Researcher: This site mixes acidic side chains, lysines and hydrophobic patches across helices and loops. How does an antibody pair those charges while covering the greasy surface between them? The target is a core-binding (CB) domain-containing protein from Aphanomyces, possibly just one domain of it.

Target sequence: MSDLRDFTIETARRNRISASTRQGYTSGINQVVKWAKLVGKNHLVMFNSVDQSTVTLNLQVFLYSDFLDFIVWAVRQKSVQVGTLNSYRSAVKSLYKDQNIDLPEEYDTEMKTIFSGIRKTVAQNLQSGDKDYTGEFVIA

Starting antibody Fv: VH: QVQLVQSGAEVKKPGASVKVSCKASGYTLTLGGIHWVRQAPGQGLEWMGRIFPHSGLTKYAPRLQDRVTMTRDTSTSTVYMELSSLRSEDTAVYYCASRYKVNYYWGQGTTVTVSS VL: DVVMTQSPLSLPVTLGQPASISCKSSQSIDDDDGFQYFNWFQQRPGQSPRRLIYQASLRAPGVPDRFSGSGSGTDFTLKISRVEAEDVGVYYCLQRFEDPYLFGQGTRLEIK

Structure prediction before any mutation:
Amino acid sequence: MSDLRDFTIETARRNRISASTRQGYTSGINQVVKWAKLVGKNHLVMFNSVDQSTVTLNLQVFLYSDFLDFIVWAVRQKSVQVGTLNSYRSAVKSLYKDQNIDLPEEYDTEMKTIFSGIRKTVAQNLQSGDKDYTGEFVIA
Amino acid sequence: QVQLVQSGAEVKKPGASVKVSCKASGYTLTLGGIHWVRQAPGQGLEWMGRIFPHSGLTKYAPRLQDRVTMTRDTSTSTVYMELSSLRSEDTAVYYCASRYKVNYYWGQGTTVTVSS
Amino acid sequence: DVVMTQSPLSLPVTLGQPASISCKSSQSIDDDDGFQYFNWFQQRPGQSPRRLIYQASLRAPGVPDRFSGSGSGTDFTLKISRVEAEDVGVYYCLQRFEDPYLFGQGTRLEIK
């Protein structure tokens, strides 16, 4: 049990907001982890150093190209919304910050161009009536 | 084991062009952006630009953008930097540099001498 | 453009003594995402540069702990706690905050 002697109402409000943001990032990372396992890239996954019962991405070996492979795969499922792609980007960037690993520059540069191209492609498919594109994407 | 290996030294006349290659060994070049940095004799480092091998997207330093072209050949894990309309002040050592995983690697450098 | 200004440009140091190099940017290079787009490089005589410090304060793999970086906003510092003979060379700061990326002028460290 955590020591609640230092707990305050301001601590609860700060942690609630931070916990909500942290939960969103964790959910995004969990999707990338599920993909990696699904496609046989288990070497990209490791036990969480803080909570050994959970897994996360191994940023010592996880490459920008691995993230792009995930994005391309997700788009090919014809169910991902473009806003969700940005959420995955933000979650991965936050993980680099948490682990004090230098962020690949592509996250702030090339990826913006790639996401713009994906947005246009998805919009064209929706305008043309591609009935296979559902906009619902969660890996079980 | 992981290396960036550059093409050999070049001697050029003013007005000519030079094309320097940078080949990755020990990993696929398509894994990160490749930067070109040059160093004139006795001078500091000057960033020339970068290319992202995945997309071919480039960004050049404004001072050089009218004369520099960067390309890649993903089948050979090689990028190229071409500098045209050479002048004597282009005499320098030209480096490529790239990130692989958590490390940053520099090529051995290519000396380009421009003399009349 | 974000211009980087180093001082001193020449730094003679006695073996075993500390050294300190300053780099100042023309504008703040801290980002809202918490990343600092600031590096230190070392170039030994006749060699290619190598990265010493990234994100202003984090040592690159294989860099001895006698090297440390600090700073934020516009003012950055590289320190060597005890200079060794192999530390002779030129030290460059670099901002990766915005294109074009710009190096400082370099600081030549020599053993006196």

Modeller: All structures and binding outcomes here are predictions, with no experiment behind them. H: and L: mark the antibody's heavy and light chains, each numbered sequentially, and unprefixed residues belong to the target. Each round is compared with the parent sequence, the best design so far.

Researcher: Does H:L31Q/H:R99T strengthen the antibody's hold on the target?

Modeller: No, predicted binding gets far weaker, with no reliable pose. H:Leu31 in CDR-H1 has no steady contact, whereas H:Arg99 in CDR-H3 hydrogen-bonds to the Asp102 backbone and lies against Asp102 and Pro104. Threonine lacks that reach and charge, a plausible cause, though the mutations aren't separated.

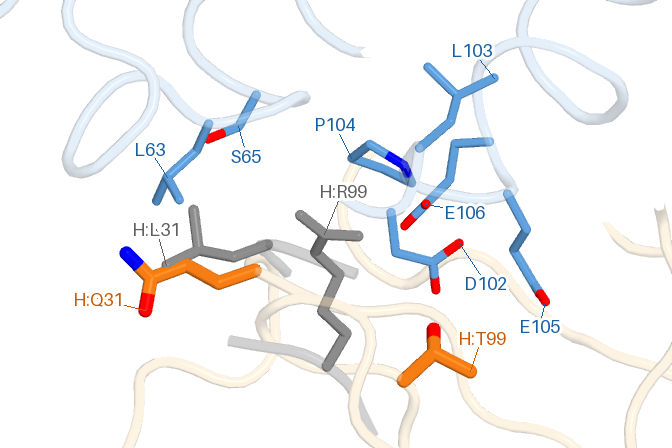
H:L31Q/H:R99T near Leu63, Asp102 and Pro104, with old side chains gray, new ones orange and target residues blue. Dashes in these pictures mark polar contacts in a single prediction; the text goes by what most predictions agree on, which may be fewer bonds.

Researcher: Could H:T30D/H:R99L boost affinity?

Modeller: No, it likely reduces binding sharply, and the placement becomes uncertain. H:Thr30 only grazes Ser65. Leucine at H:99 cannot make arginine's side-chain hydrogen bond, and the new aspartate adds negative charge facing an acidic site. Either could contribute.

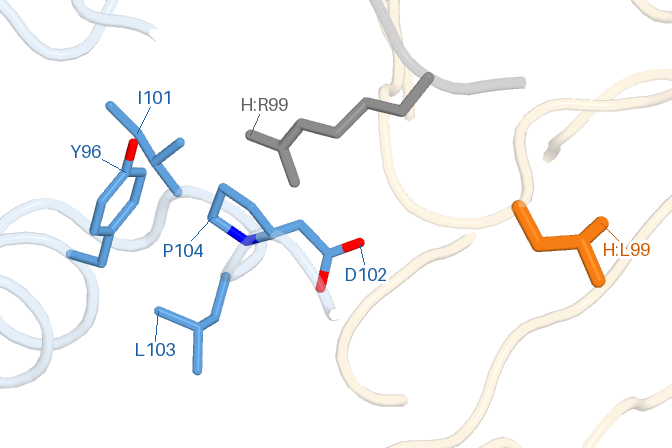
H:R99L laid onto the parent's pose, beside Asp102 and Pro104.

Researcher: What's H:R50K likely to do to binding?

Modeller: Likely diminish it. At this CDR-H2 position, both arginine and lysine just brush Glu105 and Thr109, but nearby H:Leu57 loses contact with Thr113. Arginine may help position the loop in a way that charge alone cannot.

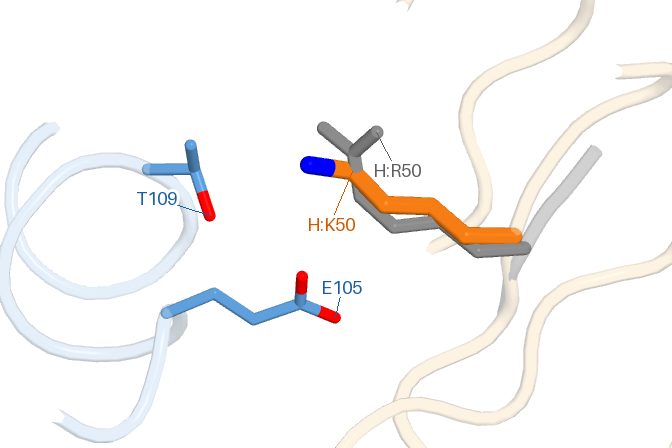
H:R50K beside Glu105 and Thr109.

Researcher: Does H:L31I/H:R50F tighten the hold?

Modeller: No, modelled binding is much weaker, without a dependable pose. H:Leu31 has no steady contact to lose, while phenylalanine replaces a positive charge near Glu105 with a bulky ring. That looks unfavorable, but the isoleucine may share the blame.

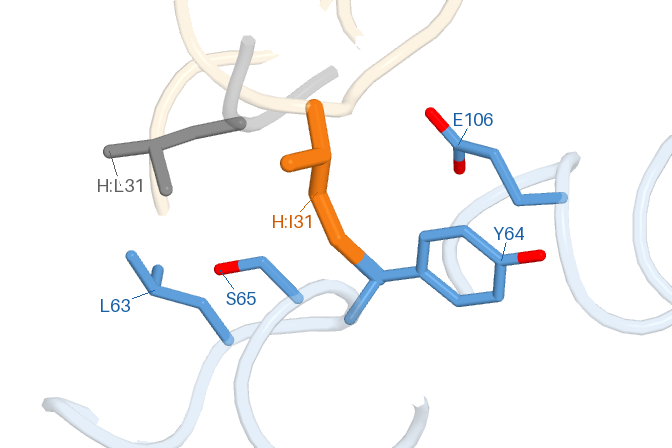
H:L31I near Leu63, Tyr64, Ser65 and Glu106.

Researcher: Could H:R99K/L:R96Y raise affinity?

Modeller: No, it likely lowers it. H:Lys99 forms a salt bridge with Asp102 and a hydrogen bond to the Leu103 backbone, but gives up arginine's Asp102 backbone bond and Pro104 contact. In CDR-L3, L:Arg96's salt bridge to Asp102 becomes a faint tyrosine contact. L:Tyr37 settles against Asp108, while H:Val102 leaves Gln60. The new contacts apparently don't repay the losses.

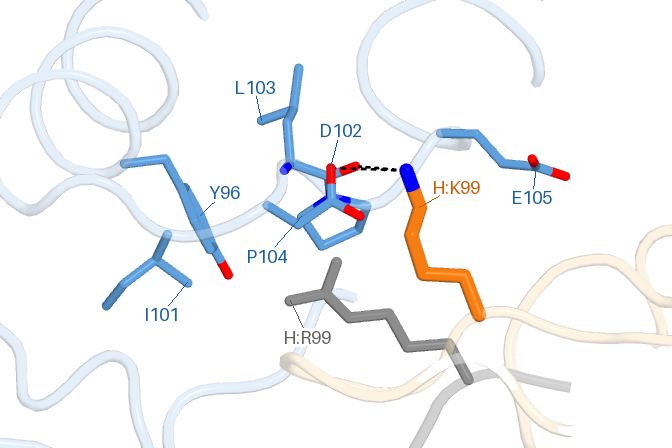
H:R99K beside Asp102, Leu103 and Pro104.

Researcher: What should we expect from L:F35T?

Modeller: Much weaker predicted binding, and no trustworthy pose. L:Phe35 in CDR-L1 rests against Lys93, Lys97 and Leu103. Lysine's long hydrocarbon stem makes a good partner for a ring, and threonine is probably too small to span these residues.

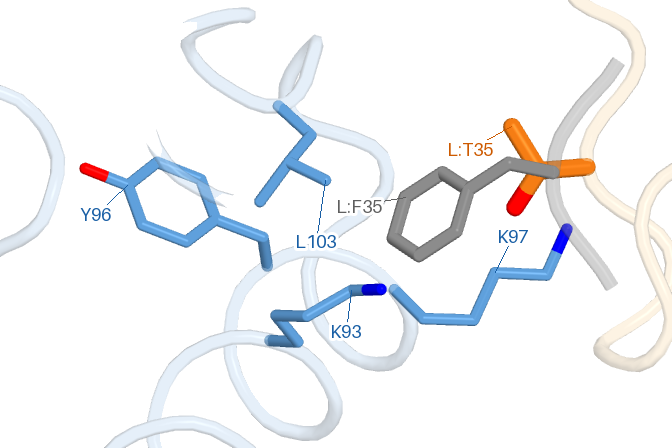
L:F35T laid onto the parent's pose, among Lys93, Tyr96, Lys97 and Leu103.

Researcher: Does H:G32R/L:F35W strengthen binding?

Modeller: No, it is predicted to fall steeply, again with no settled pose. H:Gly32 only skims Glu106. Arginine could complement that acid, but may strain a loop built around glycine. Tryptophan may also overfill phenylalanine's space between the lysines. This round can't distinguish the two.

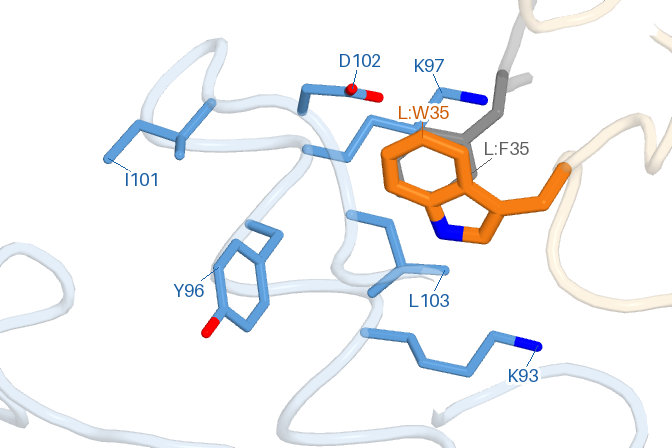
L:F35W among Lys93, Tyr96, Lys97 and Leu103.

Researcher: Could H:H54I boost affinity?

Modeller: Yes, it likely boosts binding, and this becomes the parent sequence. H:His54 in CDR-H2 touches Leu68, whereas isoleucine contacts both Leu68 and Tyr64. A branched hydrocarbon seems to suit this hydrophobic patch better than a polar ring. Elsewhere, L:Tyr54 gains contact with Ile101.

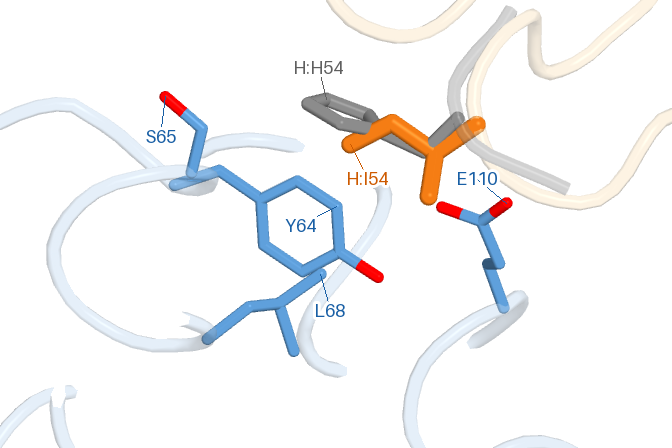
H:H54I beside Tyr64 and Leu68.

Researcher: What's H:R99K likely to do by itself on this parent?

Modeller: Likely diminish binding severely, leaving no credible pose. Arginine bonds to the Asp102 backbone and covers Pro104. Lysine keeps the charge, so the flat guanidinium group and its several hydrogen-bond donors probably matter. The contacts don't explain why the earlier double mutant keeps a pose.

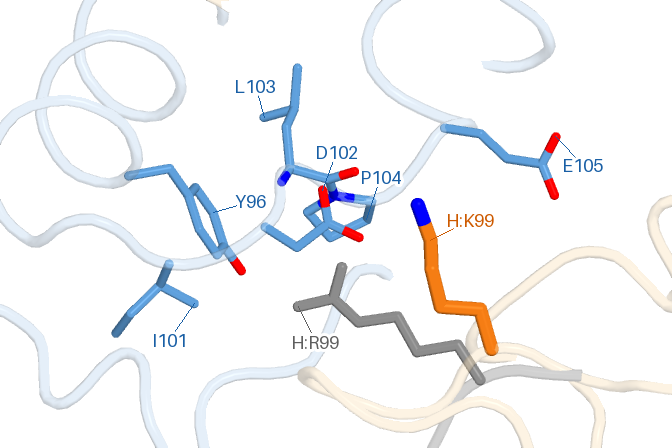
H:R99K laid onto the parent's pose, beside Asp102 and Pro104.

Researcher: Does H:G33V/H:F52L improve the grip?

Modeller: No, computed binding gets far weaker, in a different pose. In the parent, H:Gly33's backbone hydrogen-bonds to Glu106, and H:Phe52 spans Glu105, Glu106, Thr109 and Glu110. Afterwards valine meets Glu110 and Ile114, and leucine only Thr113. Added bulk at one position and a lost ring at the other may both spoil the fit to this helix.

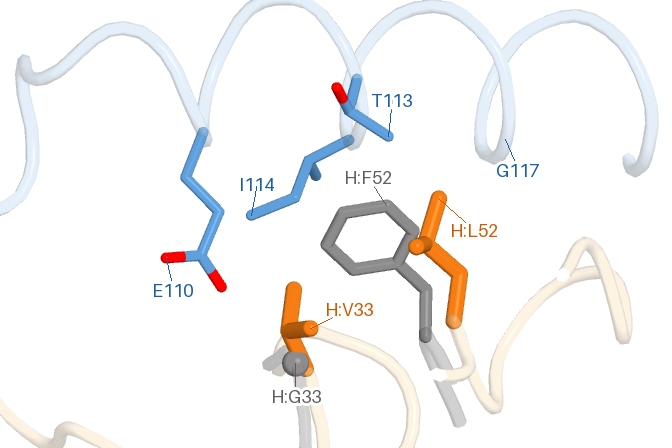
H:G33V/H:F52L near Glu110, Thr113 and Ile114, with the parent laid onto the new pose.

Researcher: Could H:K101R/L:Y37F increase affinity?

Modeller: Yes, it likely does, and both mutations enter the parent sequence. H:Arg101 in CDR-H3 keeps lysine's contacts with Val61 and Leu63. In CDR-L1, removing the hydroxyl trades a hydrogen bond to Asp108 for nonpolar contact with Leu103. L:Gln55 also comes against Asp102 and hydrogen-bonds to it. Closer packing around this target loop may explain the gain, but neither mutation is tested alone.

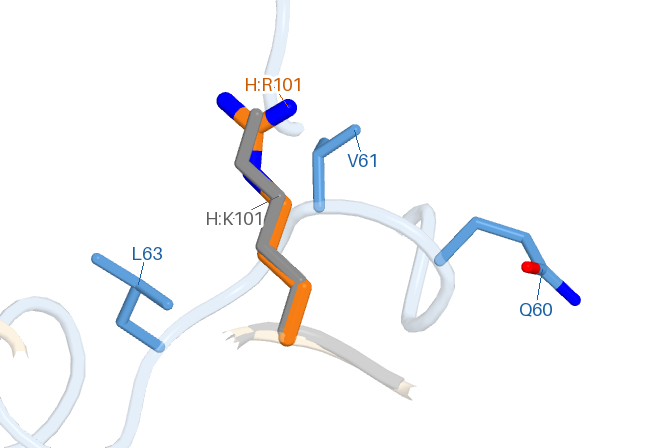
H:K101R beside Gln60, Val61 and Leu63.

Researcher: What's H:T30H likely to do?

Modeller: Likely diminish binding greatly. H:Thr30 now touches Leu63, and histidine reaches Val61 too. However, H:Gly33's backbone bond switches from Glu106 to Glu105, H:Ile54 leaves Tyr64, and a salt bridge this parent has between H:Arg50 and Glu105 breaks. Despite some new contacts, the larger ring appears to nudge the heavy chain out of register.

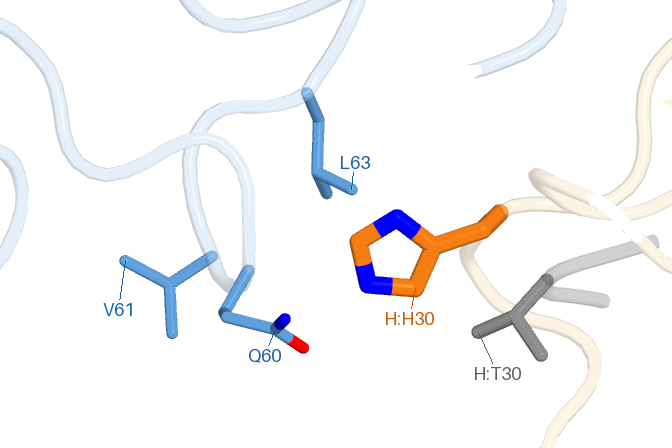
H:T30H near Val61 and Leu63, with the parent laid onto the new pose.

Researcher: Does H:Y100F strengthen the hold?

Modeller: No, predicted binding is far weaker. Either ring in CDR-H3 lies against Leu63. H:Arg99 and H:Arg101 gain bonds to the target's backbone, but H:Gly33 loses Glu106, H:Arg50 loses Glu105 and H:Phe52 loses Glu110. The hydroxyl has no evident target partner, so the local contacts don't explain these changes.

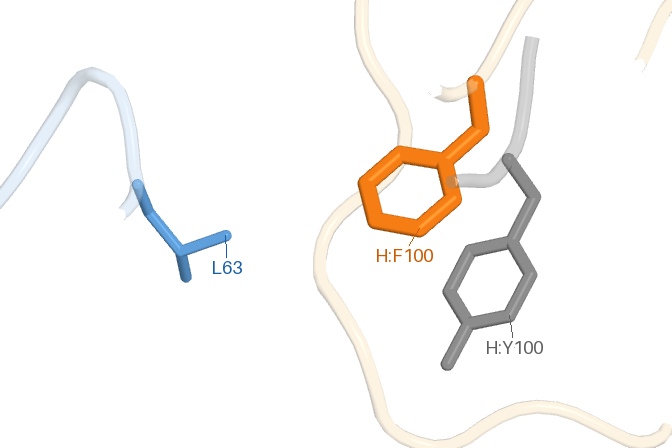
H:Y100F beside Leu63, with the parent laid onto the new pose.

Researcher: Could L:R96M boost affinity?

Modeller: No, it likely reduces binding by a wide margin. The Asp102 salt bridge disappears and the pose shifts, with methionine's backbone bonding to Thr109. CDR-L1 gains contacts with Lys93 and Asp108, but H:Gly33 loses its Glu106 bond, and H:Arg50 and H:Phe52 both lose Glu105. The charge pair probably helps position the whole antibody.

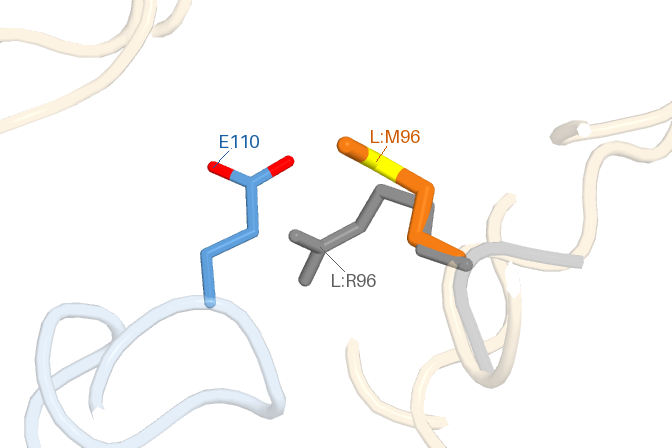
L:R96M near Glu110, with the parent laid onto the new pose.

Researcher: What's L:F37Y/L:Y101R likely to do?

Modeller: Likely weaken binding a great deal. L:Tyr37 regains its Asp108 hydrogen bond at the expense of Leu103. In CDR-L3, arginine turns tyrosine's hydrogen bond with Glu105 into a salt bridge. Other contacts form, but H:Arg50 loses Glu105, H:Ile54 loses Tyr64 and H:Ser55 loses its backbone bond to Glu110. The arginines may compete for one glutamate, though the reversion could also matter.

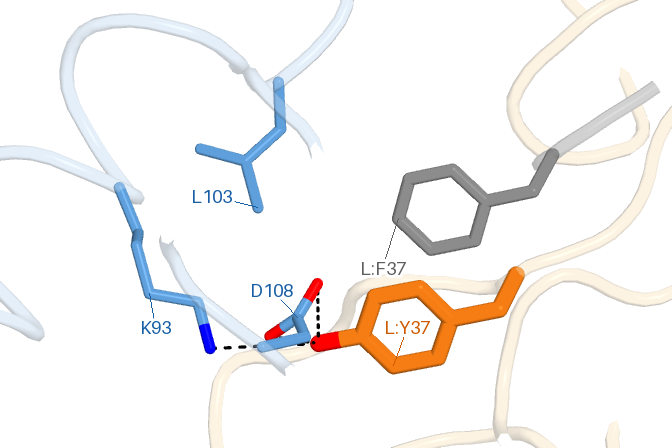
L:F37Y beside Lys93, Leu103 and Asp108.

Researcher: Does H:G33M tighten binding?

Modeller: No, modelled binding gets much weaker. Methionine keeps the backbone bond to Glu106 and adds side-chain contact there. Yet Glu105 loses H:Arg50 and H:Phe52, pairing with L:Arg96 instead, and H:Ile54 leaves Tyr64. As the valine variant hints, there seems to be little room for a side chain here.

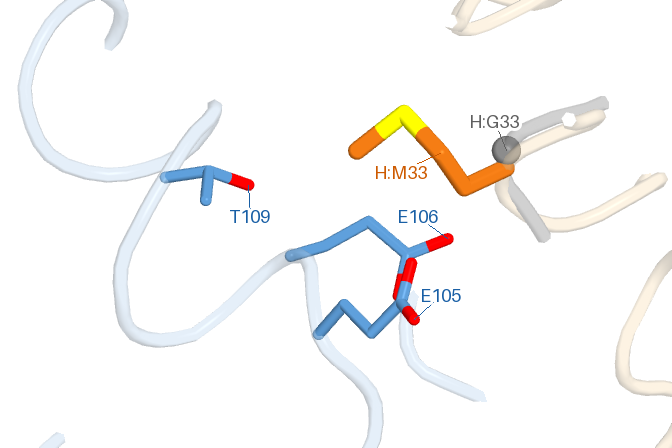
H:G33M beside Glu105, Glu106 and Thr109.

Researcher: Which design comes out best overall?

Modeller: The one carrying H:H54I/H:K101R/L:Y37F. It has a confidently modelled interface and is predicted to bind far better than the starting antibody.

Final sequence: VH: QVQLVQSGAEVKKPGASVKVSCKASGYTLTLGGIHWVRQAPGQGLEWMGRIFPISGLTKYAPRLQDRVTMTRDTSTSTVYMELSSLRSEDTAVYYCASRYRVNYYWGQGTTVTVSS VL: DVVMTQSPLSLPVTLGQPASISCKSSQSIDDDDGFQFFNWFQQRPGQSPRRLIYQASLRAPGVPDRFSGSGSGTDFTLKISRVEAEDVGVYYCLQRFEDPYLFGQGTRLEIK

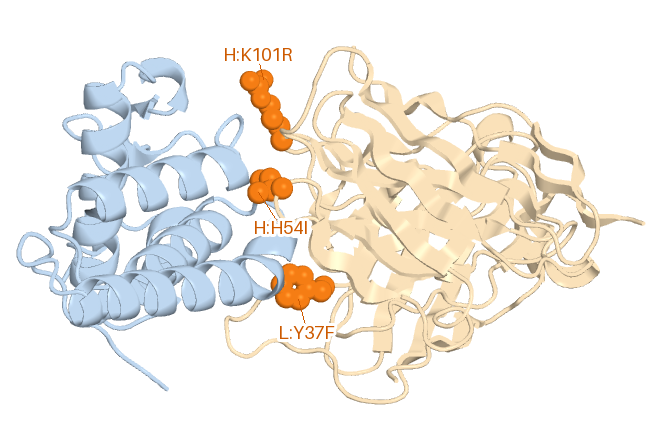
The final complex, with the target pale blue, the antibody pale orange and side chains that differ from the start as orange spheres.

Researcher: So what does this target want from a binder?

Modeller: The predictions favor precisely placed partners for its acids. Asp102 is met by H:Arg99, L:Arg51 and L:Arg96, with a hydrogen bond from L:Gln55. Glu105 takes a salt bridge from H:Arg50 and hydrogen bonds from H:His35 and L:Tyr101. Glu106 bonds to the backbone of H:Gly33, and Glu110 to H:Ser55.

Around these, they favor well-sized nonpolar surfaces: H:Phe52 along the acidic helix, H:Ile54 against Tyr64 and Leu68, and L:Phe35 between Lys93 and Lys97. L:Phe37 against Leu103 and H:Arg101 over Val61 and Leu63 are supported only as a pair.

They disfavor swapping arginine for lysine at H:50 or H:99, removing the charge at L:96, shrinking L:Phe35, enlarging H:Thr30 or H:Gly33, and dropping the H:Tyr100 hydroxyl. Above all, avoid gaining a local contact at the cost of the network around Glu105 and Glu106.